The target is a DUF1398 family protein from Flavobacterium muglaense, possibly a single domain of it.

Target sequence: MFTLEQIKQAYDKVKTETDFTIYINELIALGIKGYDSMVADGRVVYYSNTDYEVSTDKKYDLLAIAPTANKERFIEYLVMHEGGQSDYFTFCEQAAQCGIYKWRIDITEMTCTYITKDGDALIIEKIN

Starting nanobody, numbered sequentially rather than by an antibody scheme: EVQLVESGGGLVQAGGSLRLSCVASGISKLSDFLAWYRQPPGNERDWVATILDEDTYYADSVKGRFTVSRDNAKNTLYLQMNSLEPEDTATYYCWDVGNKIWGQGTLVTVSS

Modelled complex:
Amino acid sequence: MFTLEQIKQAYDKVKTETDFTIYINELIALGIKGYDSMVADGRVVYYSNTDYEVSTDKKYDLLAIAPTANKERFIEYLVMHEGGQSDYFTFCEQAAQCGIYKWRIDITEMTCTYITKDGDALIIEKIN
Amino acid sequence: EVQLVESGGGLVQAGGSLRLSCVASGISKLSDFLAWYRQPPGNERDWVATILDEDTYYADSVKGRFTVSRDNAKNTLYLQMNSLEPEDTATYYCWDVGNKIWGQGTLVTVSS
């Protein structure tokens, strides 16, 4: 069973953006299939192909998730964030305002999926 | 090595049109997630338009005047700019969001 300490050790090996492959390979070696970043409180939930999961602590005070998704507005925020125009917390606030419940990194498919409160996949982004 | 190359910028009078192109140089293919940004003189970069797969999205200031599109066979992203206004004067950048590669920019100047 993988632990938060093992995940932290894998993360600490990342030195540049080119090291993301190293991080992913370490997660695979731990049996991790992916992880969910929870918008409301910043927890990250690492999951496997079994029922086993482990969650980090909350990173910030609870954000209210908008009841209705706004895909057009979220695309604007996402493009701006990936272009370096917002920090992580600001992006989480913007995602919450647009109805984003979580985003999921799937290591097998190499995708990042932005998911609403209803479980809908609003945006699927390929990870390169 | 891998770089996005914009073209089609230049001087145009208000009310005119321009078509910008962005092609990947080297061996890279454009991703499914592409955007146009612009940087007016002395200002920060502003988002202009996005294409994600087949869906397009636009900033309010350009809706109805600009059209983003792509040609996968030519590995090229386009921005058709109509009804240009002096406020559209900027250096225009393509941004391959999926591959995290910026273009070098092409200057568009709209005179009154």
């Amino acid at each position: 069973m993988f632990t938060l300490e093992q995940i932290k050790q894998a993360y600490d090996k990342v030195k540049t953006e080119t090291d993301f492959t190293i991080y992913i390979n370490e997660l695979i070696a731990l049996g991790i299939k992916g992880y969910d970043s929870m918008v409301a409180d910043g927890r990250v939930v690492y999951y496997s192909n079994t029922d086993y999961e482990v969650s980090t602590d909350k990173k910030y005070d609870l954000l209210a998730i908008a009841p209705t998704a706004n895909k057009e507005r979220f695309i604007e925020y996402l493009v701006m964030h990936e272009g370096g125009q917002s920090d992580y917390f600001t992006f989480c606030e913007q995602a919450a305002q647009c109805g984003i419940y979580k985003w999921r990194i799937d290591i097998t498919e190499m995708t990042c999926t932005y998911i609403t409160k209803d479980g809908d996949a609003l945006i699927i982004e390929k990870i390169n | 090595e891998v770089q996005l190359v914009e073209s089609g910028g230049g001087l145009v009078q208000a009310g005119g049109s321009l078509r910008l192109s962005c092609v990947a140089s080297g061996i890279s293919k454009l991703s499914d997630f592409l955007a146009w940004y612009r940087q007016p003189p002395g200002n920060e970069r502003d988002w202009v338009a996005t294409i994600l797969d087949e869906d397009t999205y636009y900033a309010d200031s350009v809706k109805g005047r600009f059209t983003v599109s792509r040609d996968n066979a030519k590995n090229t992203l386009y921005l058709q700019m109509n009804s240009l206004e002096p406020e559209d004067t900027a250096t225009y950048y393509c941004w391959d969001v999926g591959n995290k590669i910026w273009g070098q920019g092409t200057l568009v100047t709209v005179s009154s």

Every verdict on binding here comes from a prediction of the interface, so structures and outcomes alike are computed, not measured.

What happens if the nanobody changes from L to I at position 52, in CDR2? Predicted binding is weaker, and the starting design remains the running best. L52 only grazes the target's I75 and I123, yet with isoleucine the nanobody can no longer be placed reliably. The two side chains are equal in size, but isoleucine branches closer to the backbone, which may disturb the loop. The faint contacts alone do not explain the loss.

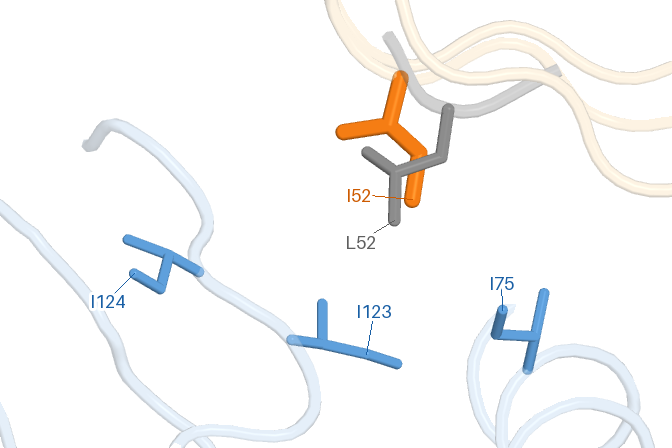
L to I at position 52, with the old side chain in gray, the new one in orange and the target's I75, I123 and I124 in blue. Here and below, any dashes link polar atoms that lie close in one sampled model; the discussion ignores those that don't recur across predictions.

How about Y to G at position 57, also in CDR2? This mutant comes out ahead in the prediction and becomes the running best. Y57 rests against E72 and I75 on a target helix, whereas glycine, with no side chain, just brushes E72.

Elsewhere, the nanobody's W47 settles against target M80, and its D55 against target K71. The hydrogen bonds from nanobody Y37 to the target's M80 backbone and from the nanobody's R45 backbone to target Q85 disappear, as does the salt bridge from nanobody K100 to target E82. Removing the bulky ring may let the surfaces seat together in a way that outweighs those losses.

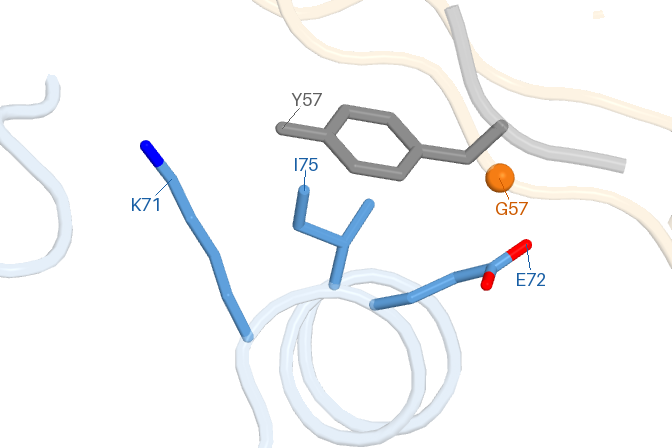
Y to G at position 57, beside the target's K71, E72 and I75.

With G57 in place, what does D to A at position 32 do? The swap is predicted to be very damaging and is dropped. This CDR1 aspartate forms a salt bridge with the target's K126 in the starting design, but only skims it in the running best. Alanine makes no lasting contact. Losing a negative charge near the lysine could matter, as could a change in loop shape, though so light a contact hardly accounts for so large a fall.

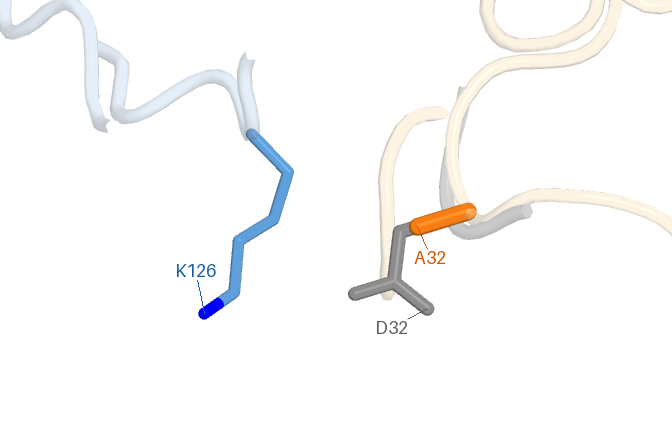
D to A at position 32, with the target's K126.

What if CDR2 takes D to N at position 55? The change is predicted to be tolerated, with about the same ranking, so the running best keeps D55. The aspartate lies against the target's K71 and forms a salt bridge with it. Asparagine, similar in shape but neutral, stays against K71, hydrogen bonds to it and also meets the target's I123. The new contacts plausibly make up for the missing charge pair.

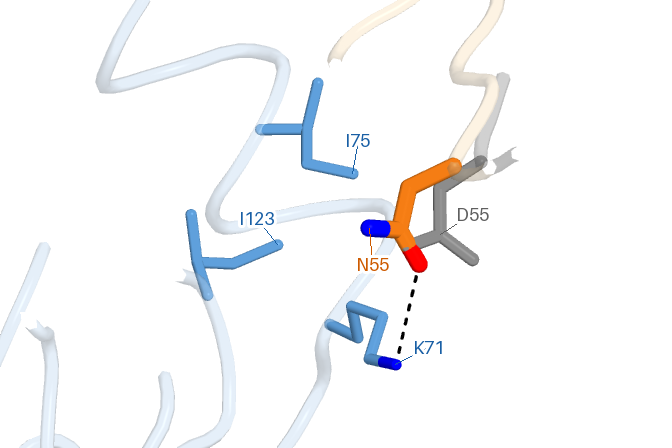
D to N at position 55, near the target's K71, I75 and I123.

How does K to Y at position 100, in CDR3, fare? It ranks far lower, and K100 stays. In the running best, the lysine leans on the target's E17. The mutant has no dependable modelled position on the target, so its contacts cannot be read. A rigid, neutral ring may be a poor substitute for a flexible, positive chain beside an acidic residue.

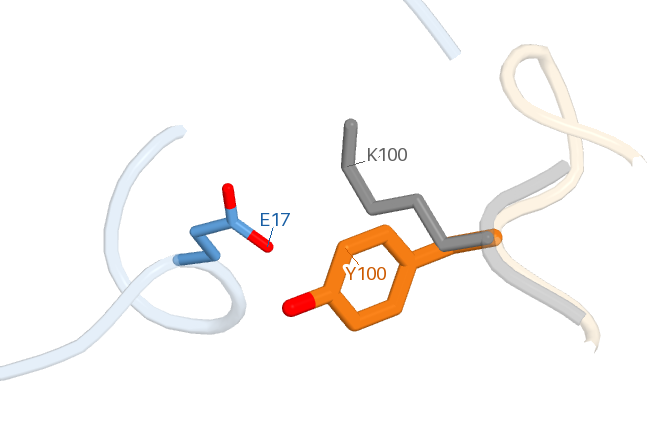
K to Y at position 100, with the mutant laid onto the earlier design's pose near the target's E17.

What comes of F to L at position 33, in CDR1? Predicted binding is much weaker, and the swap is discarded. F33 sits against the target's L78 and V79 on the helix and E125 on a strand, spanning two parts of the site. With leucine, the prediction settles on no clear arrangement. Leucine is still hydrophobic, which suggests that the ring's reach or flat face matters too.

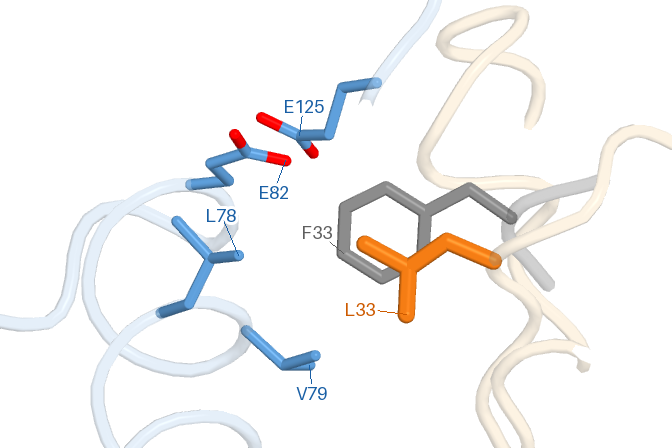
F to L at position 33, facing the target's L78, V79, E82 and E125.

Does T to N at position 56 change the picture? The mutant ranks about level with the running best and is not carried forward. T56, in CDR2, makes only glancing contact with the target's I75, and asparagine is similarly loose against target E72 and I75. The nanobody's W47 also loses its contact with target M80, at no evident net cost. Position 56 seems to lie on the rim, where either small polar side chain will do.

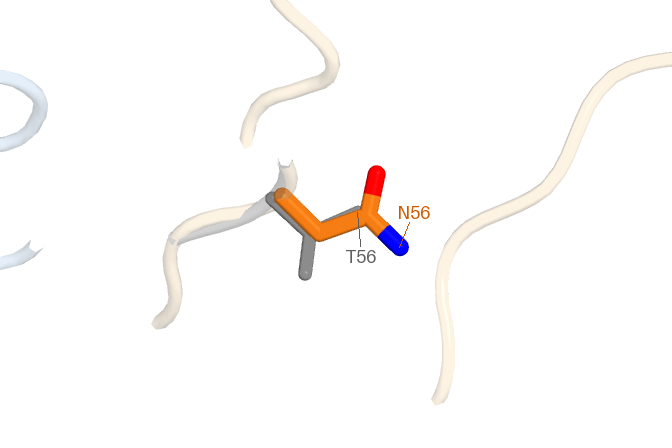
T to N at position 56, with no target residue close enough to be drawn.

What about F to Y at position 33? This is expected to hurt badly, so F33 is retained. Where phenylalanine nestles against the target's L78, V79 and E125, tyrosine leaves the docking uncertain. The only addition is a hydroxyl at the ring's tip. There may be no room for it, or it may be buried without a hydrogen-bonding partner.

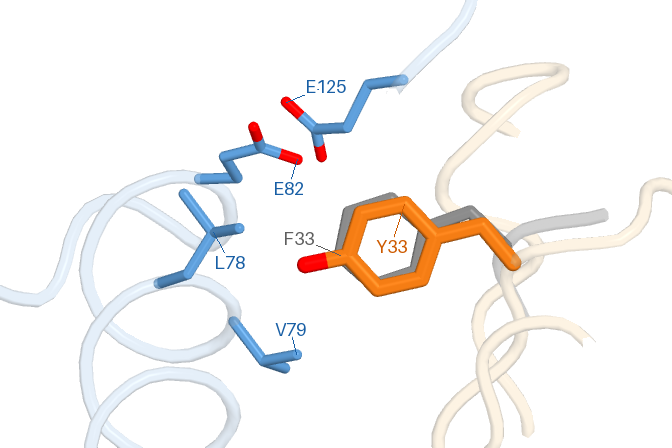
F to Y at position 33, alongside the target's L78, V79, E82 and E125.

And F to S at position 33? The mutant falls far behind in the prediction, leaving the running best unchanged. No trustworthy model of the complex emerges. Serine is short and polar, so it probably cannot cover the target's L78 and V79 or reach its E125 as the ring does.

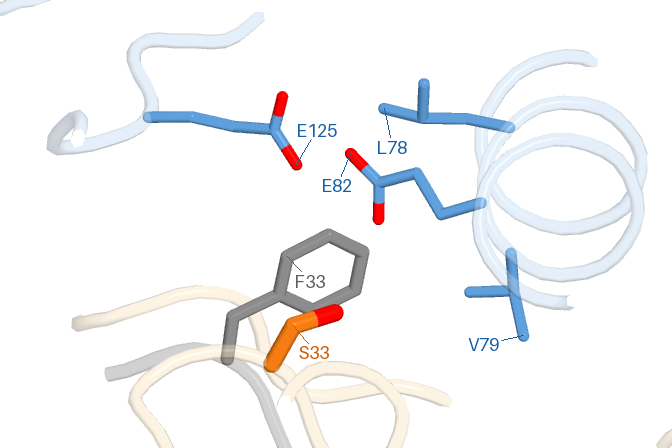
F to S at position 33, shown with the target's L78, V79, E82 and E125.

What is the effect of T to V at position 50, in CDR2? It is predicted to be advantageous, and V50 joins G57 in the running best. Before the swap, threonine contacts the target's I75, while valine engages both I75 and V79. The side chains have nearly the same shape, with a methyl replacing a hydroxyl, and that likely suits this hydrophobic face of the helix. The nanobody's framework gains contacts too: D46 hydrogen bonds to target Q85, and K63 forms a salt bridge with target E76.

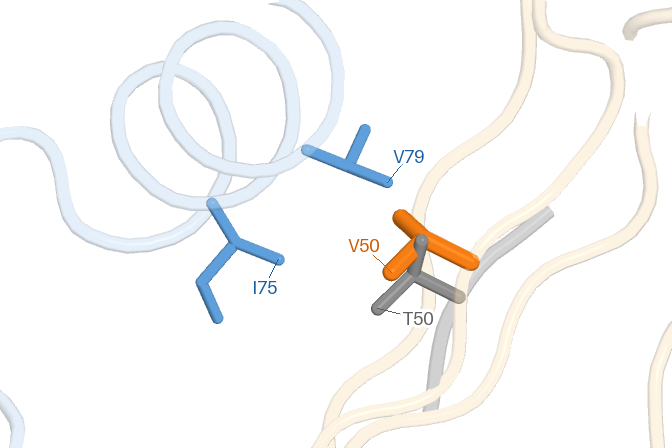
T to V at position 50, next to the target's I75 and V79.

How does F to L at position 33 play out now that V50 is present? It again ranks far lower and is set aside. In this running best, F33 touches the target's E82 as well as L78, V79 and E125, while the leucine mutant finds no convincing fit. Better hydrophobic contact at position 50 apparently cannot stand in for the ring.

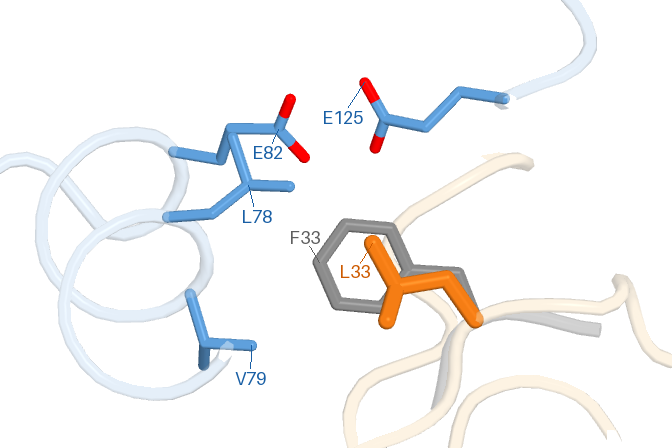
F to L at position 33 in the V50 design, with the target's L78, V79, E82 and E125.

Where does V to W at position 50 land? It comes out behind in the prediction, so valine stays. Tryptophan keeps the contacts with the target's I75 and V79 and extends to E72.

Its neighbours adjust. Nanobody F33 gains target I75 but loses E82, nanobody Y37 presses against target V79, and nanobody K100 regains its salt bridge with target E82. Meanwhile, the nanobody's D55 no longer lies snugly against target K71 and I75. The large indole may crowd the surrounding interface, and a side chain that touches more of the target need not make a better design.

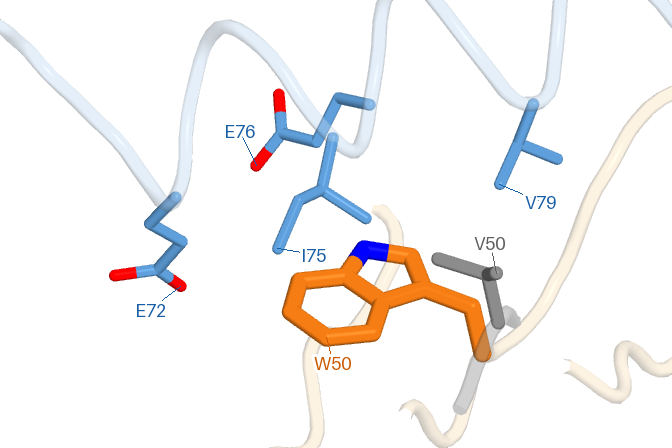
V to W at position 50, among the target's E72, I75, E76 and V79.

What does F to K at position 33 bring? Predicted binding is far weaker, and the running best holds. Lysine keeps contact with the target's E82 and E125 and forms salt bridges with them, but gives up L78 and V79.

The whole nanobody shifts. Its K63 gains a salt bridge with target E72, but its Y37 loses hydrogen bonds to the target's V79 backbone and Q85, and its D46 also lets go of Q85. Charge pairs near the surface compete with water, and here they seem unable to repay the lost hydrophobic contact and framework bonds.

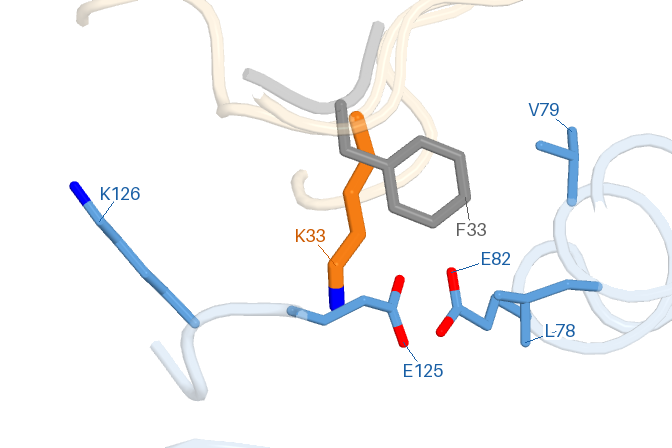
F to K at position 33, with the target's L78, V79, E82, E125 and K126.

How does CDR3 respond to G to Y at position 98? The swap is predicted to be highly damaging and is not kept. G98 hardly reaches the target's N128. Tyrosine lies against target E125, and its backbone hydrogen bonds to N128. However, nanobody F33 loses its hold on target E82 and E125, and nanobody D55 loses its close packing with target K71. The new ring may be competing with F33 for the space beside E125.

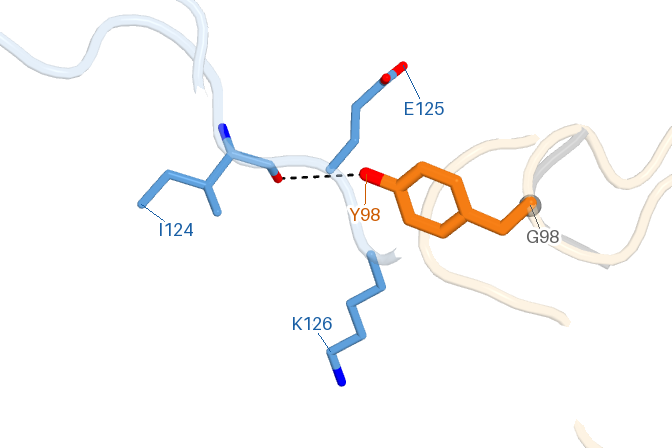
G to Y at position 98, near the target's I124, E125 and K126.

And G to T at position 98? This is expected to help, and the running best now carries T98 along with V50 and G57. Threonine turns glycine's faint touch on the target's N128 into close packing, and the backbone of nanobody Y58 gains a hydrogen bond to target E76. A compact side chain appears to fill the gap while leaving the nanobody's F33 undisturbed.

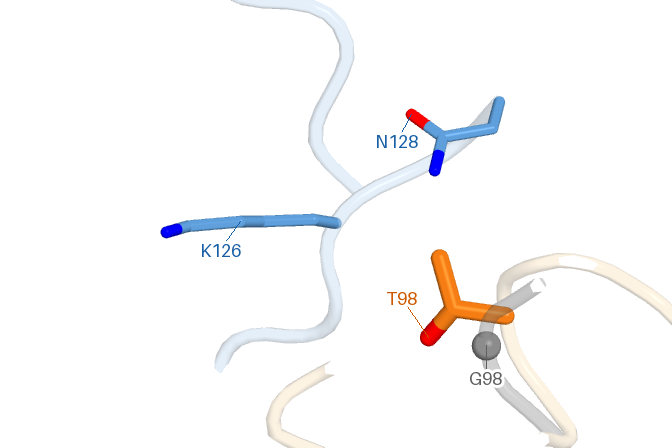
G to T at position 98, beside the target's K126 and N128.

What happens with F to P at position 33? The mutant ranks far lower, and phenylalanine remains. The ring's contacts with the target's L78, V79, E82 and E125 give way to a complex too uncertain to interpret. Proline lacks the reach of phenylalanine and also restricts the backbone, so it may both uncover the patch and bend CDR1.

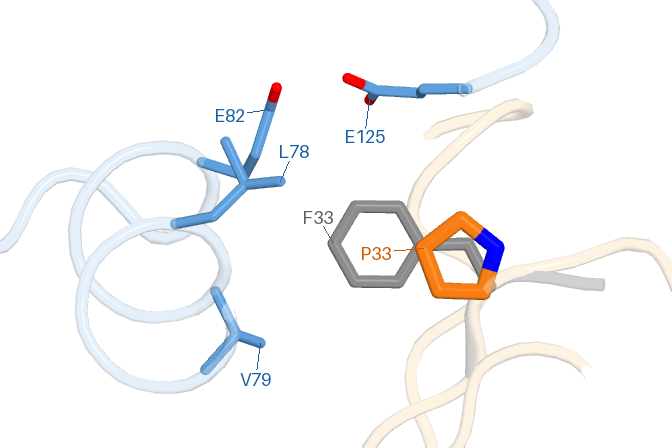
F to P at position 33, with the mutant laid onto the earlier design's pose by the target's L78, V79, E82 and E125.

The best design overall combines T to V at position 50, Y to G at position 57 and G to T at position 98. It ranks far higher than the start, and its interface is predicted with confidence.

Final sequence: EVQLVESGGGLVQAGGSLRLSCVASGISKLSDFLAWYRQPPGNERDWVAVILDEDTGYADSVKGRFTVSRDNAKNTLYLQMNSLEPEDTATYYCWDVTNKIWGQGTLVTVSS

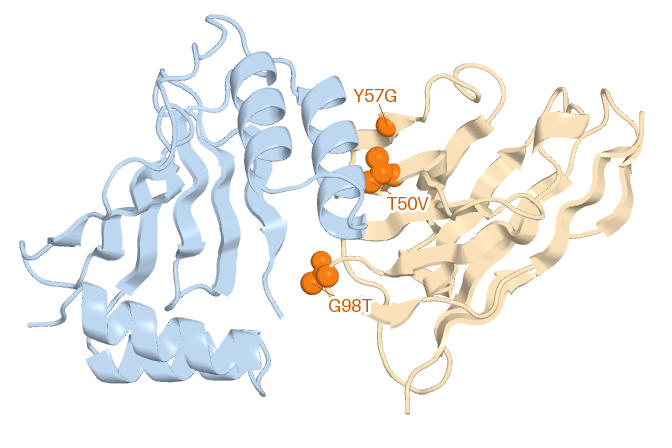
The whole final complex, with the target in pale blue, the nanobody in pale orange and the side chains that differ from the start as orange spheres.

So what does this target want from a binder? The predictions favor well-fitted hydrophobic cover for the helix bearing its I75, L78 and V79. At nanobody position 33, that means phenylalanine, which also reaches target E82 and E125. Leucine, tyrosine, serine, lysine and proline all rank far lower there. At position 50, compact, nonpolar valine does better against target I75 and V79 than polar threonine or bulky tryptophan.

Around that core, the predictions favor modest size in the nanobody: glycine over tyrosine at position 57, and threonine over glycine or tyrosine at position 98, against target N128. Position 55 accepts aspartate or asparagine as a partner for target K71, and position 56 accepts threonine or asparagine. D32, L52 and K100 are best left alone despite their limited contacts, although only one replacement is tested for each.

Other nanobody residues support the final model without having been varied. In the framework, W47 lies across target E76, V79 and M80, and Y37 hydrogen bonds to the target's V79 backbone and Q85. Nanobody D46 also bonds to Q85, and nanobody K63 pairs with target E76, though it sits near the like charge of target R73. In CDR3, W95 and V97 rest on target E82, and N99 hydrogen bonds to target N128. The predictions favor small refinements that preserve this arrangement, and they argue against adding bulk or salt bridges at the expense of the fit around F33.